# Mutating a nanobody against a 3-oxoacyl-ACP reductase

The target was a 3-oxoacyl-ACP reductase from Actinomycetes: MRTRTPHHYLVNNAGNSAQTPLGSTSVETVDALFAVHFKGVFFLTQALAPVLTDGGAIVNLSSGLARFAGDGWSVYGAMKGAIDVLSRYLAKELGPRGIRVNSVAPGPIATDFGGGTMRDNEQARSHMAAQAALGRVGEPDDIGPLIATMLSDRTHWITGQRVEASGGTLL

The binder began as this nanobody, numbered sequentially along its chain: QVQLQESGGGLVQAGGSLRLSCAVSGIPFGLYVFYWYRQAPGKQRELVAIIVGDVFRYYADSAKGRFTISRDNTKNTVYLQMDNLKPEDTAVYYCNANIIFWSYWGQGTQVTVSS

Structure prediction before any mutation:
Amino acid sequence: MRTRTPHHYLVNNAGNSAQTPLGSTSVETVDALFAVHFKGVFFLTQALAPVLTDGGAIVNLSSGLARFAGDGWSVYGAMKGAIDVLSRYLAKELGPRGIRVNSVAPGPIATDFGGGTMRDNEQARSHMAAQAALGRVGEPDDIGPLIATMLSDRTHWITGQRVEASGGTLL
Amino acid sequence: QVQLQESGGGLVQAGGSLRLSCAVSGIPFGLYVFYWYRQAPGKQRELVAIIVGDVFRYYADSAKGRFTISRDNTKNTVYLQMDNLKPEDTAVYYCNANIIFWSYWGQGTQVTVSS
């Protein structure tokens, strides 16, 4: 049961993924990625902004794939780049209400993303770990506290920013 | 923590209707995006519909005009209304949600459409 408690913050999470190799990607795959990772974020934010408290915060999930090119991830990376841009625009629009808007861009994380490759495929995980300055792929605990901090008063002067947390992947 | 439980599947004749339910429990604050997928025997799992909050819906081409995704916030339940069912709609239907880095799936509910 959902409560009617006022919302102080919003986290826009991106769930599904799909690879989009040029030459064989369907329109339906692209439409689904656009629907979830851009349209969904925009329209959910539009619907919930009136009930966010003034002085609140929004974090949008971006990706390191908006910065570094991963084979087969063109559309997903493009949508996450669009989220970085959208976050800047929303930060400007909501600034008069004291609402901050930032994007958080995780690097490779051992999760269900990409069919669980970083979690389950030792060779892929070791390859990406070698390309991170901190020498490993991430875990959810590397990102969750960052999101919580970005939503908190500890970051009250940060808005319109993209914060990548990738362990220094592909610098 | 988050649990998704589908129900409402069954056997139906072509042209008929079914309403699937996905009961959501263990919800952390702010879970707004739900998916319906389906998987026919020997086929890859495919997207059917997406709901974002109460305000945005997306449908795969195979579902447009026949299926409607909705939610009831008071019951923490997501629905898939399936009308004008065809034999090619026969599949196990799954609801899915993602919270940040975890993907949650229900157990699936079988829909069988006879000709």
């Amino acid at each position: 049961m959902r409560t009617r408690t006022p919302h102080h913050y919003l986290v826009n999470n991106a769930g599904n993924s799909a690879q989009t190799p040029l030459g064989s990607t369907s329109v339906e795959t692209v439409d689904a990625l656009f629907a979830v990772h851009f349209k969904g974020v925009f329209f959910l934010t539009q619907a919930l902004a009136p009930v966010l408290t003034d002085g609140g915060a929004i974090v949008n999930l971006s990706s390191g794939l908006a910065r570094f090119a991963g084979d087969g991830w063109s559309v997903y990376g493009a949508m996450k780049g669009a989220i970085d841009v959208l976050s800047r625009y929303l930060a400007k629009e909501l600034g008069p209400r004291g609402i901050r808007v930032n994007s958080v861009a995780p690097g490779p994380i051992a999760t269900d993303f990409g069919g669980g490759t970083m979690r389950d495929n030792e060779q892929a995980r070791s390859h990406m770990a070698a390309q991170a300055a901190l020498g490993r792929v991430g875990e959810p605990d590397d990102i969750g506290p960052l999101i919580a901090t970005m939503l908190s008063d500890r970051t009250h002067w940060i808005t319109g920013q993209r914060v990548e947390a990738s362990g220094g992947t592909l610098l | 923590q988050v649990q998704l439980q589908e129900s409402g599947g069954g056997l139906v004749q072509a042209g008929g209707s079914l309403r699937l339910s996905c009961a959501v429990s263990g919800i952390p604050f702010g879970l707004y995006v739900f998916y319906w997928y389906r998987q026919a025997p020997g086929k890859q799992r495919e997207l059917v519909a997406i709901i974002v909050g109460d305000v945005f819906r997306y449908y795969a081409d195979s579902a447009k005009g026949r299926f409607t995704i909705s939610r009831d916030n008071t019951k923490n339940t997501v629905y898939l209304q399936m009308d004008n069912l065809k034999p090619e709609d026969t599949a196990v239907y799954y609801c899915n949600a993602n919270i940040i880095f975890w993907s949650y799936w229900g157990q699936g509910t079988q829909v069988t459409v006879s000709s």

All structures and binding changes here were predicted by computation, not measured.

1. Tyr35→Phe/Val52→Pro was predicted to bind far more weakly than the starting design, the first running best. Tyr35 had hydrogen-bonded to the backbone of target Asn16 and rested against Asn16 and Val36, while Val52, in CDR2, lay on the target's helical Gly40 and Leu44. Phenylalanine lacks tyrosine's hydroxyl, and proline constrains the backbone. Either could have mattered, but the mutant could not be placed reliably.

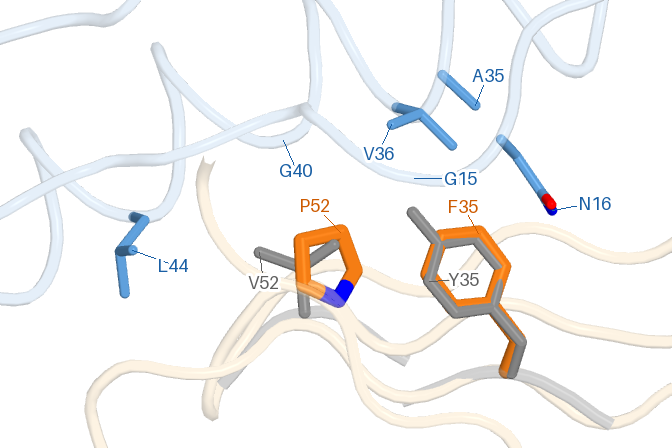
Tyr35→Phe/Val52→Pro near target Asn16, Val36, Gly40 and Leu44, with old side chains gray, new ones orange and target residues blue. Only one of the repeated predictions is pictured each time, with dashes for its possible hydrogen bonds; a bond that most other predictions lack is treated as absent in the text.

2. Tyr35→Arg/Phe56→Ser/Ser103→Gly was expected to be a much weaker binder, and its position on the target was uncertain. Arginine put a flexible, charged chain where a ring had covered target Val36. Serine removed the CDR2 ring lying against target Ala35 and Lys39. Glycine could in principle keep Ser103's backbone hydrogen bond to target Asp112, but would loosen CDR3. The three effects could not be separated.

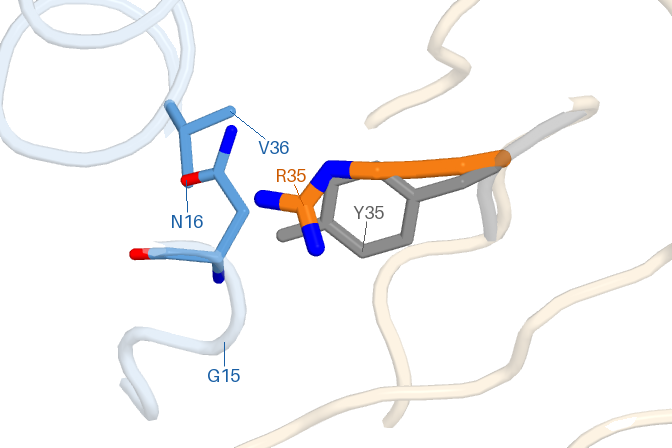
Tyr35→Arg, laid onto the earlier design's pose, beside target Gly15, Asn16 and Val36.

3. Tyr32→Phe/Tyr58→Trp was expected to reduce affinity sharply. In CDR1, Tyr32 had nestled against target Leu10, Leu44 and Leu48, yet phenylalanine made no lasting contact. In CDR2, Trp58 kept target Ala32 and Ala35 but exchanged Asp31 for Glu28. The backbone bond from Ser103 to target Asp112 also vanished, suggesting a shift that reached beyond the mutated sites.

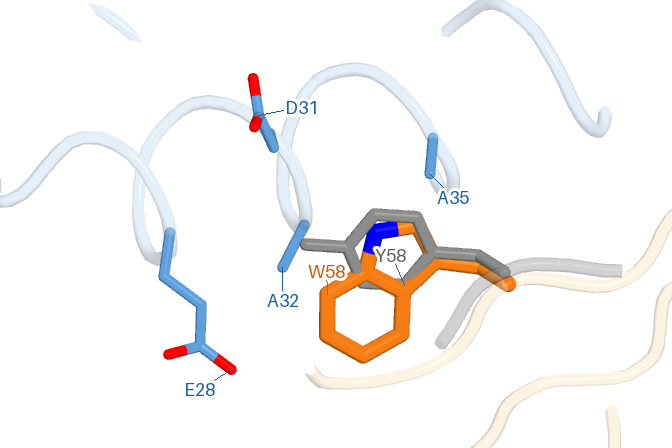
Tyr58→Trp beside target Glu28, Asp31, Ala32 and Ala35.

4. With Leu31→Ile/Val55→Thr, the nanobody was predicted to bind much more weakly. Leu31 in CDR1 had no consistent target contact, whereas Val55 in CDR2 sat on the target's helical Phe43 and Ala47. Threonine has valine's shape but brings a hydroxyl, which may have suited that nonpolar patch poorly. No dependable complex emerged to support this reading.

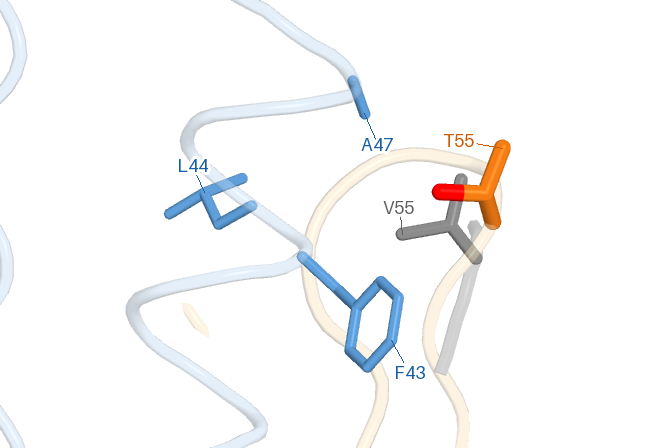
Val55→Thr beside target Phe43, Leu44 and Ala47.

5. Val52→Leu/Ile100→Val was also expected to be a far weaker binder. Leucine changed the branching of the side chain over target Gly40 and Leu44, and valine shortened the CDR3 residue that had reached target Ile147. Both swaps preserved hydrophobic character, so shape may have been the issue, but the binding mode was too uncertain to tell.

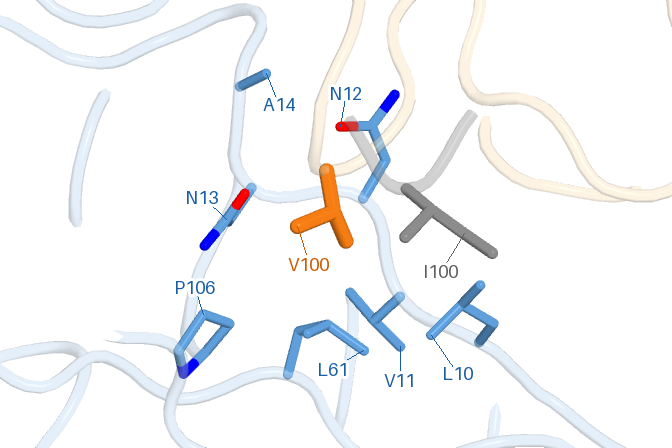
Ile100→Val near target Leu10, Asn13, Leu61 and Pro106.

6. A large drop in affinity was predicted for Tyr35→Arg/Phe101→Leu, which found no convincing placement. Tyr35's fit against target Asn16 and Val36 was again put at risk. In CDR3, Phe101 had sat among target Pro106, Thr111, Pro140 and Ile143, a largely nonpolar cluster that the smaller leucine might fill less well.

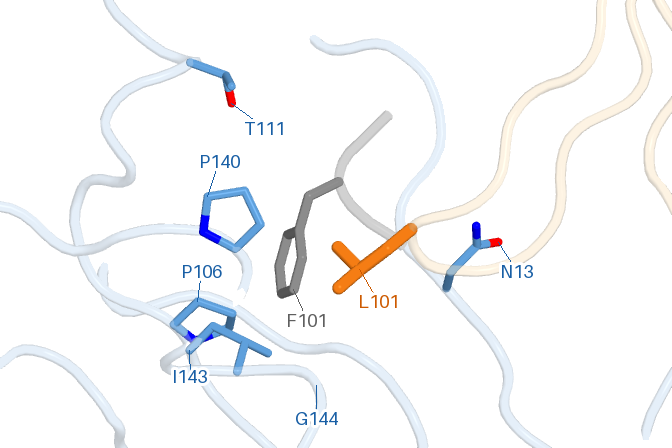
Phe101→Leu among target Pro106, Thr111, Pro140 and Ile143.

7. Tyr35→Ile/Val55→Asn/Phe101→Trp was predicted to bind far more weakly, with no well-defined complex. Isoleucine offered no side-chain hydrogen bond to target Asn16, asparagine put a polar amide where valine had met target Phe43 and Ala47, and tryptophan needed more room near target Pro140 and Ile143. Each was a plausible liability, but none was tested alone.

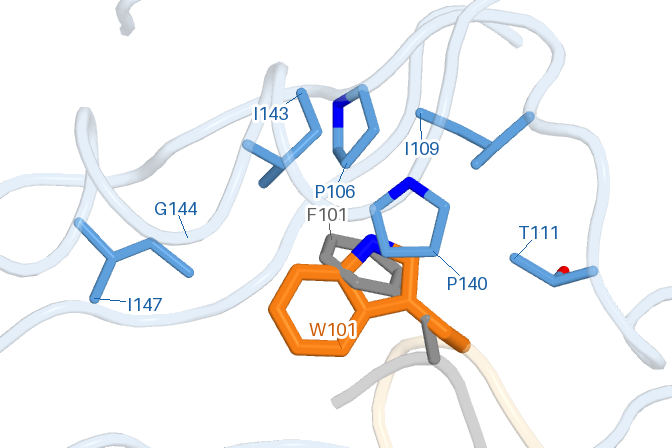
Phe101→Trp near target Pro106, Thr111, Pro140 and Ile143.

8. Tyr32→Arg/Ile50→Thr was expected to reduce affinity. Arg32 gave up the tyrosine's contacts with target Leu10, Leu44 and Leu48, a poor environment for a charge. In CDR2, Thr50 only grazed target Val36, which isoleucine had pressed against. The binder's Leu31 now reached target Leu48, apparently too little to replace the lost nonpolar packing.

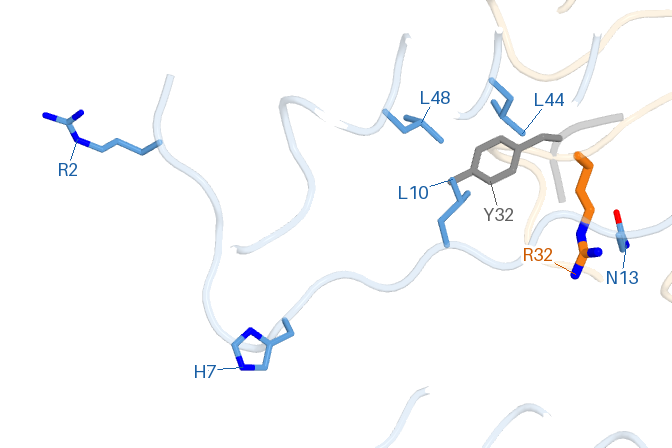
Tyr32→Arg near target Leu10, Leu44 and Leu48.

9. Tyr32→Phe/Ile100→Val was expected to be a much weaker binder. Phe32 again failed to hold the target's leucine patch, and Val100 lost target Ile147 and merely brushed Asn13. As in design 3, Ser103 lost its backbone bond to target Asp112. The shared Phe32 was therefore a suspect, although the contacts did not show why tyrosine's hydroxyl should matter. The starting design remained the running best.

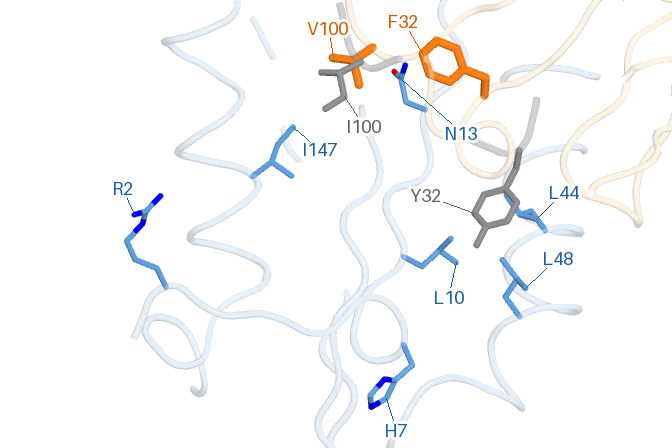
Ile100→Val/Tyr32→Phe near target Leu10, Asn13, Leu44, Leu48 and Ile147.

10. Leu31→Tyr/Asn98→Trp was predicted to bind more tightly and became the running best. Where leucine had been unengaged, Tyr31 lay against target Leu44 and Leu48 and hydrogen-bonded to His7, a natural job for a nonpolar ring with a polar tip. In CDR3, Trp98 gave up a backbone bond to target Asn13 but spread across Gly15, Asn16 and Asp112. Elsewhere, Val33 gained target Val36, Ile100 gained target Asn13, and Phe101 traded target Pro106 for Ile109. An unfavorable approach between binder Asp61 and target Glu28, both negative, also disappeared.

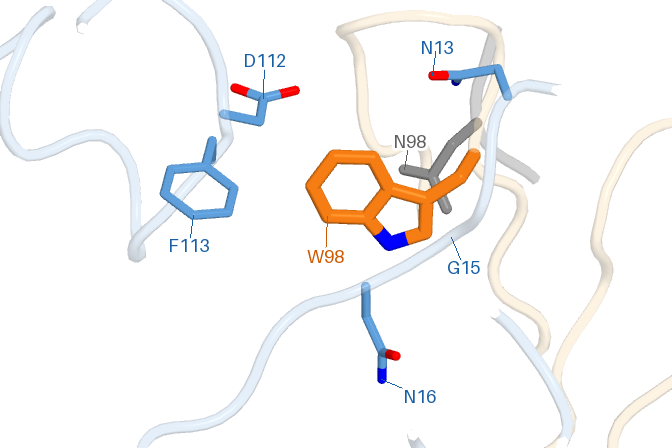
Asn98→Trp beside target Asn13, Gly15, Asn16 and Asp112.

11. Trp98→Asn/Ser103→Asn was expected to leave affinity about unchanged, so design 10 was kept. Asn98 replaced the broad ring contact with hydrogen bonds to target Asn13 and Asn16 while still touching Gly15. Asn103 retained the backbone bond to target Asp112, which needs no particular side chain. The binder's Asn96 gained a bond to target Asn16, while Trp102 lost target Thr111 and Asp112. Since the tryptophan at 98 could be given up here, Tyr31 looked the likelier source of the earlier gain.

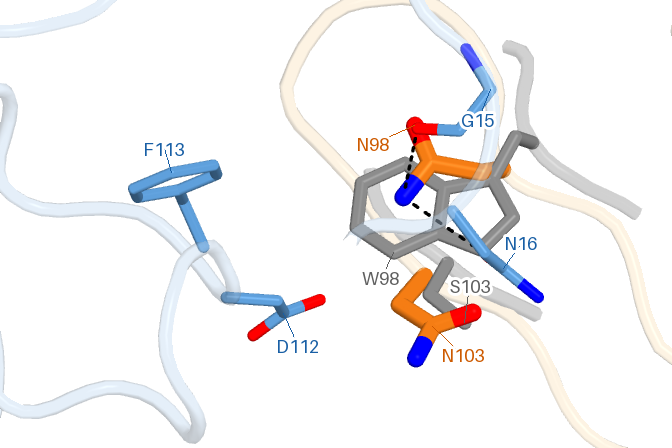
Trp98→Asn/Ser103→Asn beside target Gly15, Asn16, Asp112 and Phe113.

12. Ile99→Lys/Trp102→Phe was predicted to bind more weakly than the running best. In CDR3, Ile99 had only skimmed target Asn13, and lysine found no steady partner. Trp102 had spanned target Thr111, Asp112 and Pro140, but phenylalanine kept only Pro140, and Val33 lost target Val36. Poorer coverage of the Thr111–Asp112 loop may have contributed, as may the new charge.

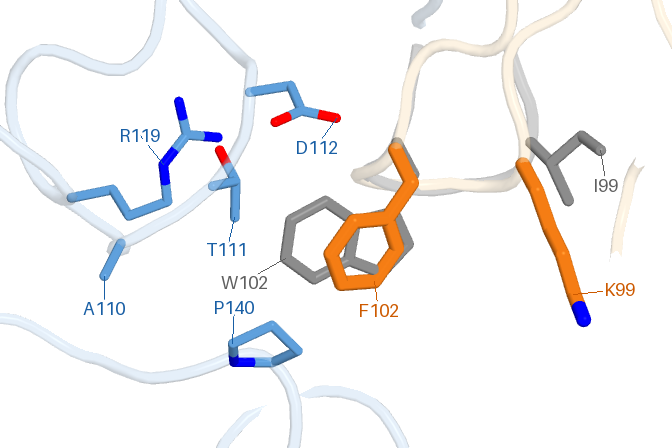
Trp102→Phe/Ile99→Lys near target Thr111, Asp112, Arg119 and Pro140.

13. Val52→Tyr/Ile100→His was expected to enhance affinity, and it was carried forward. Tyr52 kept valine's contacts with target Gly40 and Leu44, added Val36 and Val41, and hydrogen-bonded to Asn12. Glycine's lack of a side chain probably left room for the ring against this helix. His100 made only slight contact with target Asn13, losing isoleucine's packing and backbone bond there. Tyr31 also settled against target His7, and Asn96 bonded to target Asn16. The contacts pointed toward Tyr52, but neither mutation was isolated.

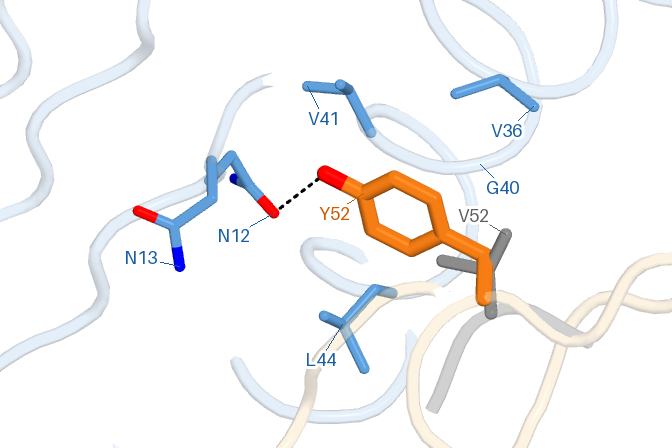
Val52→Tyr among target Asn12, Val36, Gly40, Val41 and Leu44.

14. Tyr58→His/Trp102→Tyr was predicted to bind about as tightly as design 13, which stayed the running best. His58 held target Asp31 and Ala35 but lost Ala32, and Tyr102 kept only target Asp112. Tyr31's packing against target His7 and Tyr52's bond to target Asn12 went too. Smaller rings were apparently tolerated at both positions, though the contacts did not explain why these losses cost so little.

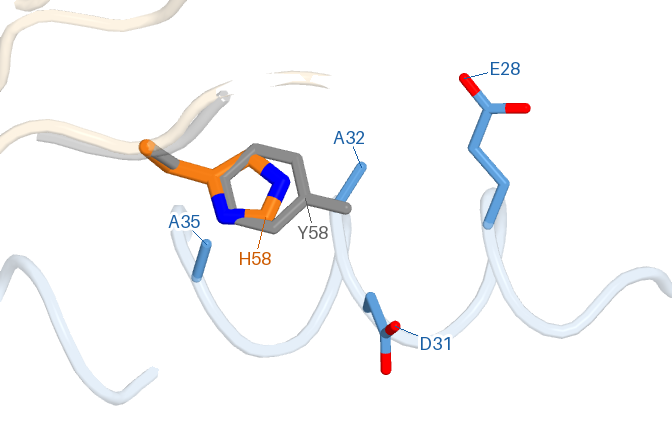
Tyr58→His beside target Glu28, Asp31, Ala32 and Ala35.

15. Tyr52→Val/Trp98→Asn was expected to be a far weaker binder and could not be positioned with confidence. Restoring the two starting residues removed the ring that reached target Asn12 and Val41, along with the ring covering target Gly15, Asn16, Asp112 and Phe113. In this background, at least one of the two large side chains seemed to be needed.

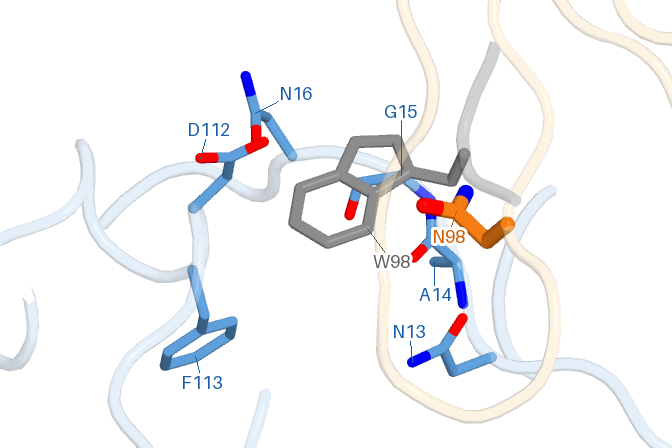
Trp98→Asn near target Gly15, Asn16, Asp112 and Phe113.

16. Phe29→Ser/Tyr52→Val/Trp98→Asn was predicted to bind more tightly than design 13 and replaced it as the running best. Val52 fell back to target Gly40 and Leu44, Asn98 to target Gly15, and CDR3 lost some of its hold on target Asp112. CDR1 gained, however: Tyr31 made a backbone bond to target Asn13, Tyr32 leaned on that same residue, and Val33 reached target Gly15. Only Ser29 distinguished this design from design 15, so it accounted for that large predicted difference. Neither phenylalanine nor serine at 29 steadily touched the target, which suggested an indirect effect, perhaps on how CDR1 sat.

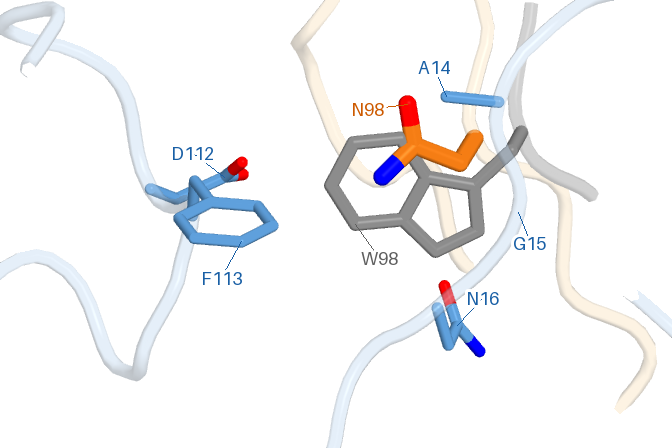
Trp98→Asn beside target Ala14, Gly15, Asn16, Asp112 and Phe113.

17. Ile50→Glu/Phe101→Leu was expected to reduce affinity greatly, and no reliable arrangement was found. Glutamate brought a charge to the position that had met nonpolar target Val36. Leucine removed the ring enclosed by target Leu61, Pro106, Ile109, Thr111, Pro140 and Ile143. Both changes plausibly disrupted hydrophobic packing, and neither was kept.

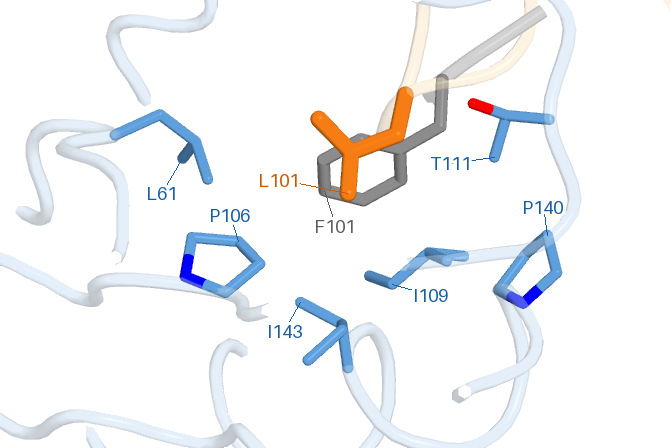
Phe101→Leu among target Leu61, Pro106, Ile109, Thr111, Pro140 and Ile143.

Design 16 was the best overall. It differed from the start by Phe29→Ser/Leu31→Tyr/Ile100→His and was predicted to bind far more tightly, with a confidently modelled interface.

Its sequence was: QVQLQESGGGLVQAGGSLRLSCAVSGIPSGYYVFYWYRQAPGKQRELVAIIVGDVFRYYADSAKGRFTISRDNTKNTVYLQMDNLKPEDTAVYYCNANIHFWSYWGQGTQVTVSS

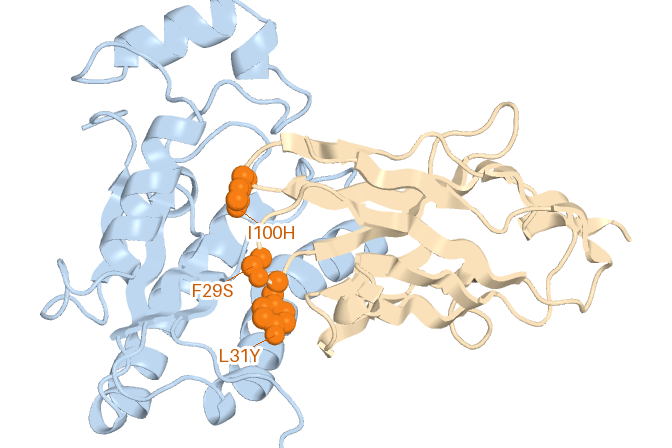
The final complex, with the target pale blue, the binder pale orange and side chains that differ from the start as orange spheres.

Along the target's helical face, the predictions favored nonpolar and aromatic binder residues: Val33 and Ile50 on Val36, Val52 on Gly40 and Leu44, Val55 on Phe43 and Ala47, and Phe56 across Ala35 to Phe43. Tyrosine also fitted at 52, and tyrosine or histidine served at 58, over target Asp31 and Ala35. In the target's nonpolar pocket around Pro106, Pro140 and Ile143, they favored Phe101.

At the target's loops, they favored residues able to hydrogen-bond. Tyr31 joined target His7 and Asn13 to the Leu44–Leu48 patch, while Tyr35, Tyr37 and Asn96 bonded to target Asn16. The backbones of Phe101 and Ser103 held target Thr111 and Asp112, with Trp102 alongside, and Asp54 formed a salt bridge with target Arg4. Away from direct contact, serine was preferred to phenylalanine at 29 in the one background tested.

The predictions disfavored designs that replaced Tyr32, Tyr35 or Phe101, shortened Ile100 to valine, or put polar or charged side chains at 50, 55 or 56. Those mutations always came with others, so they mark places for caution rather than proven individual requirements.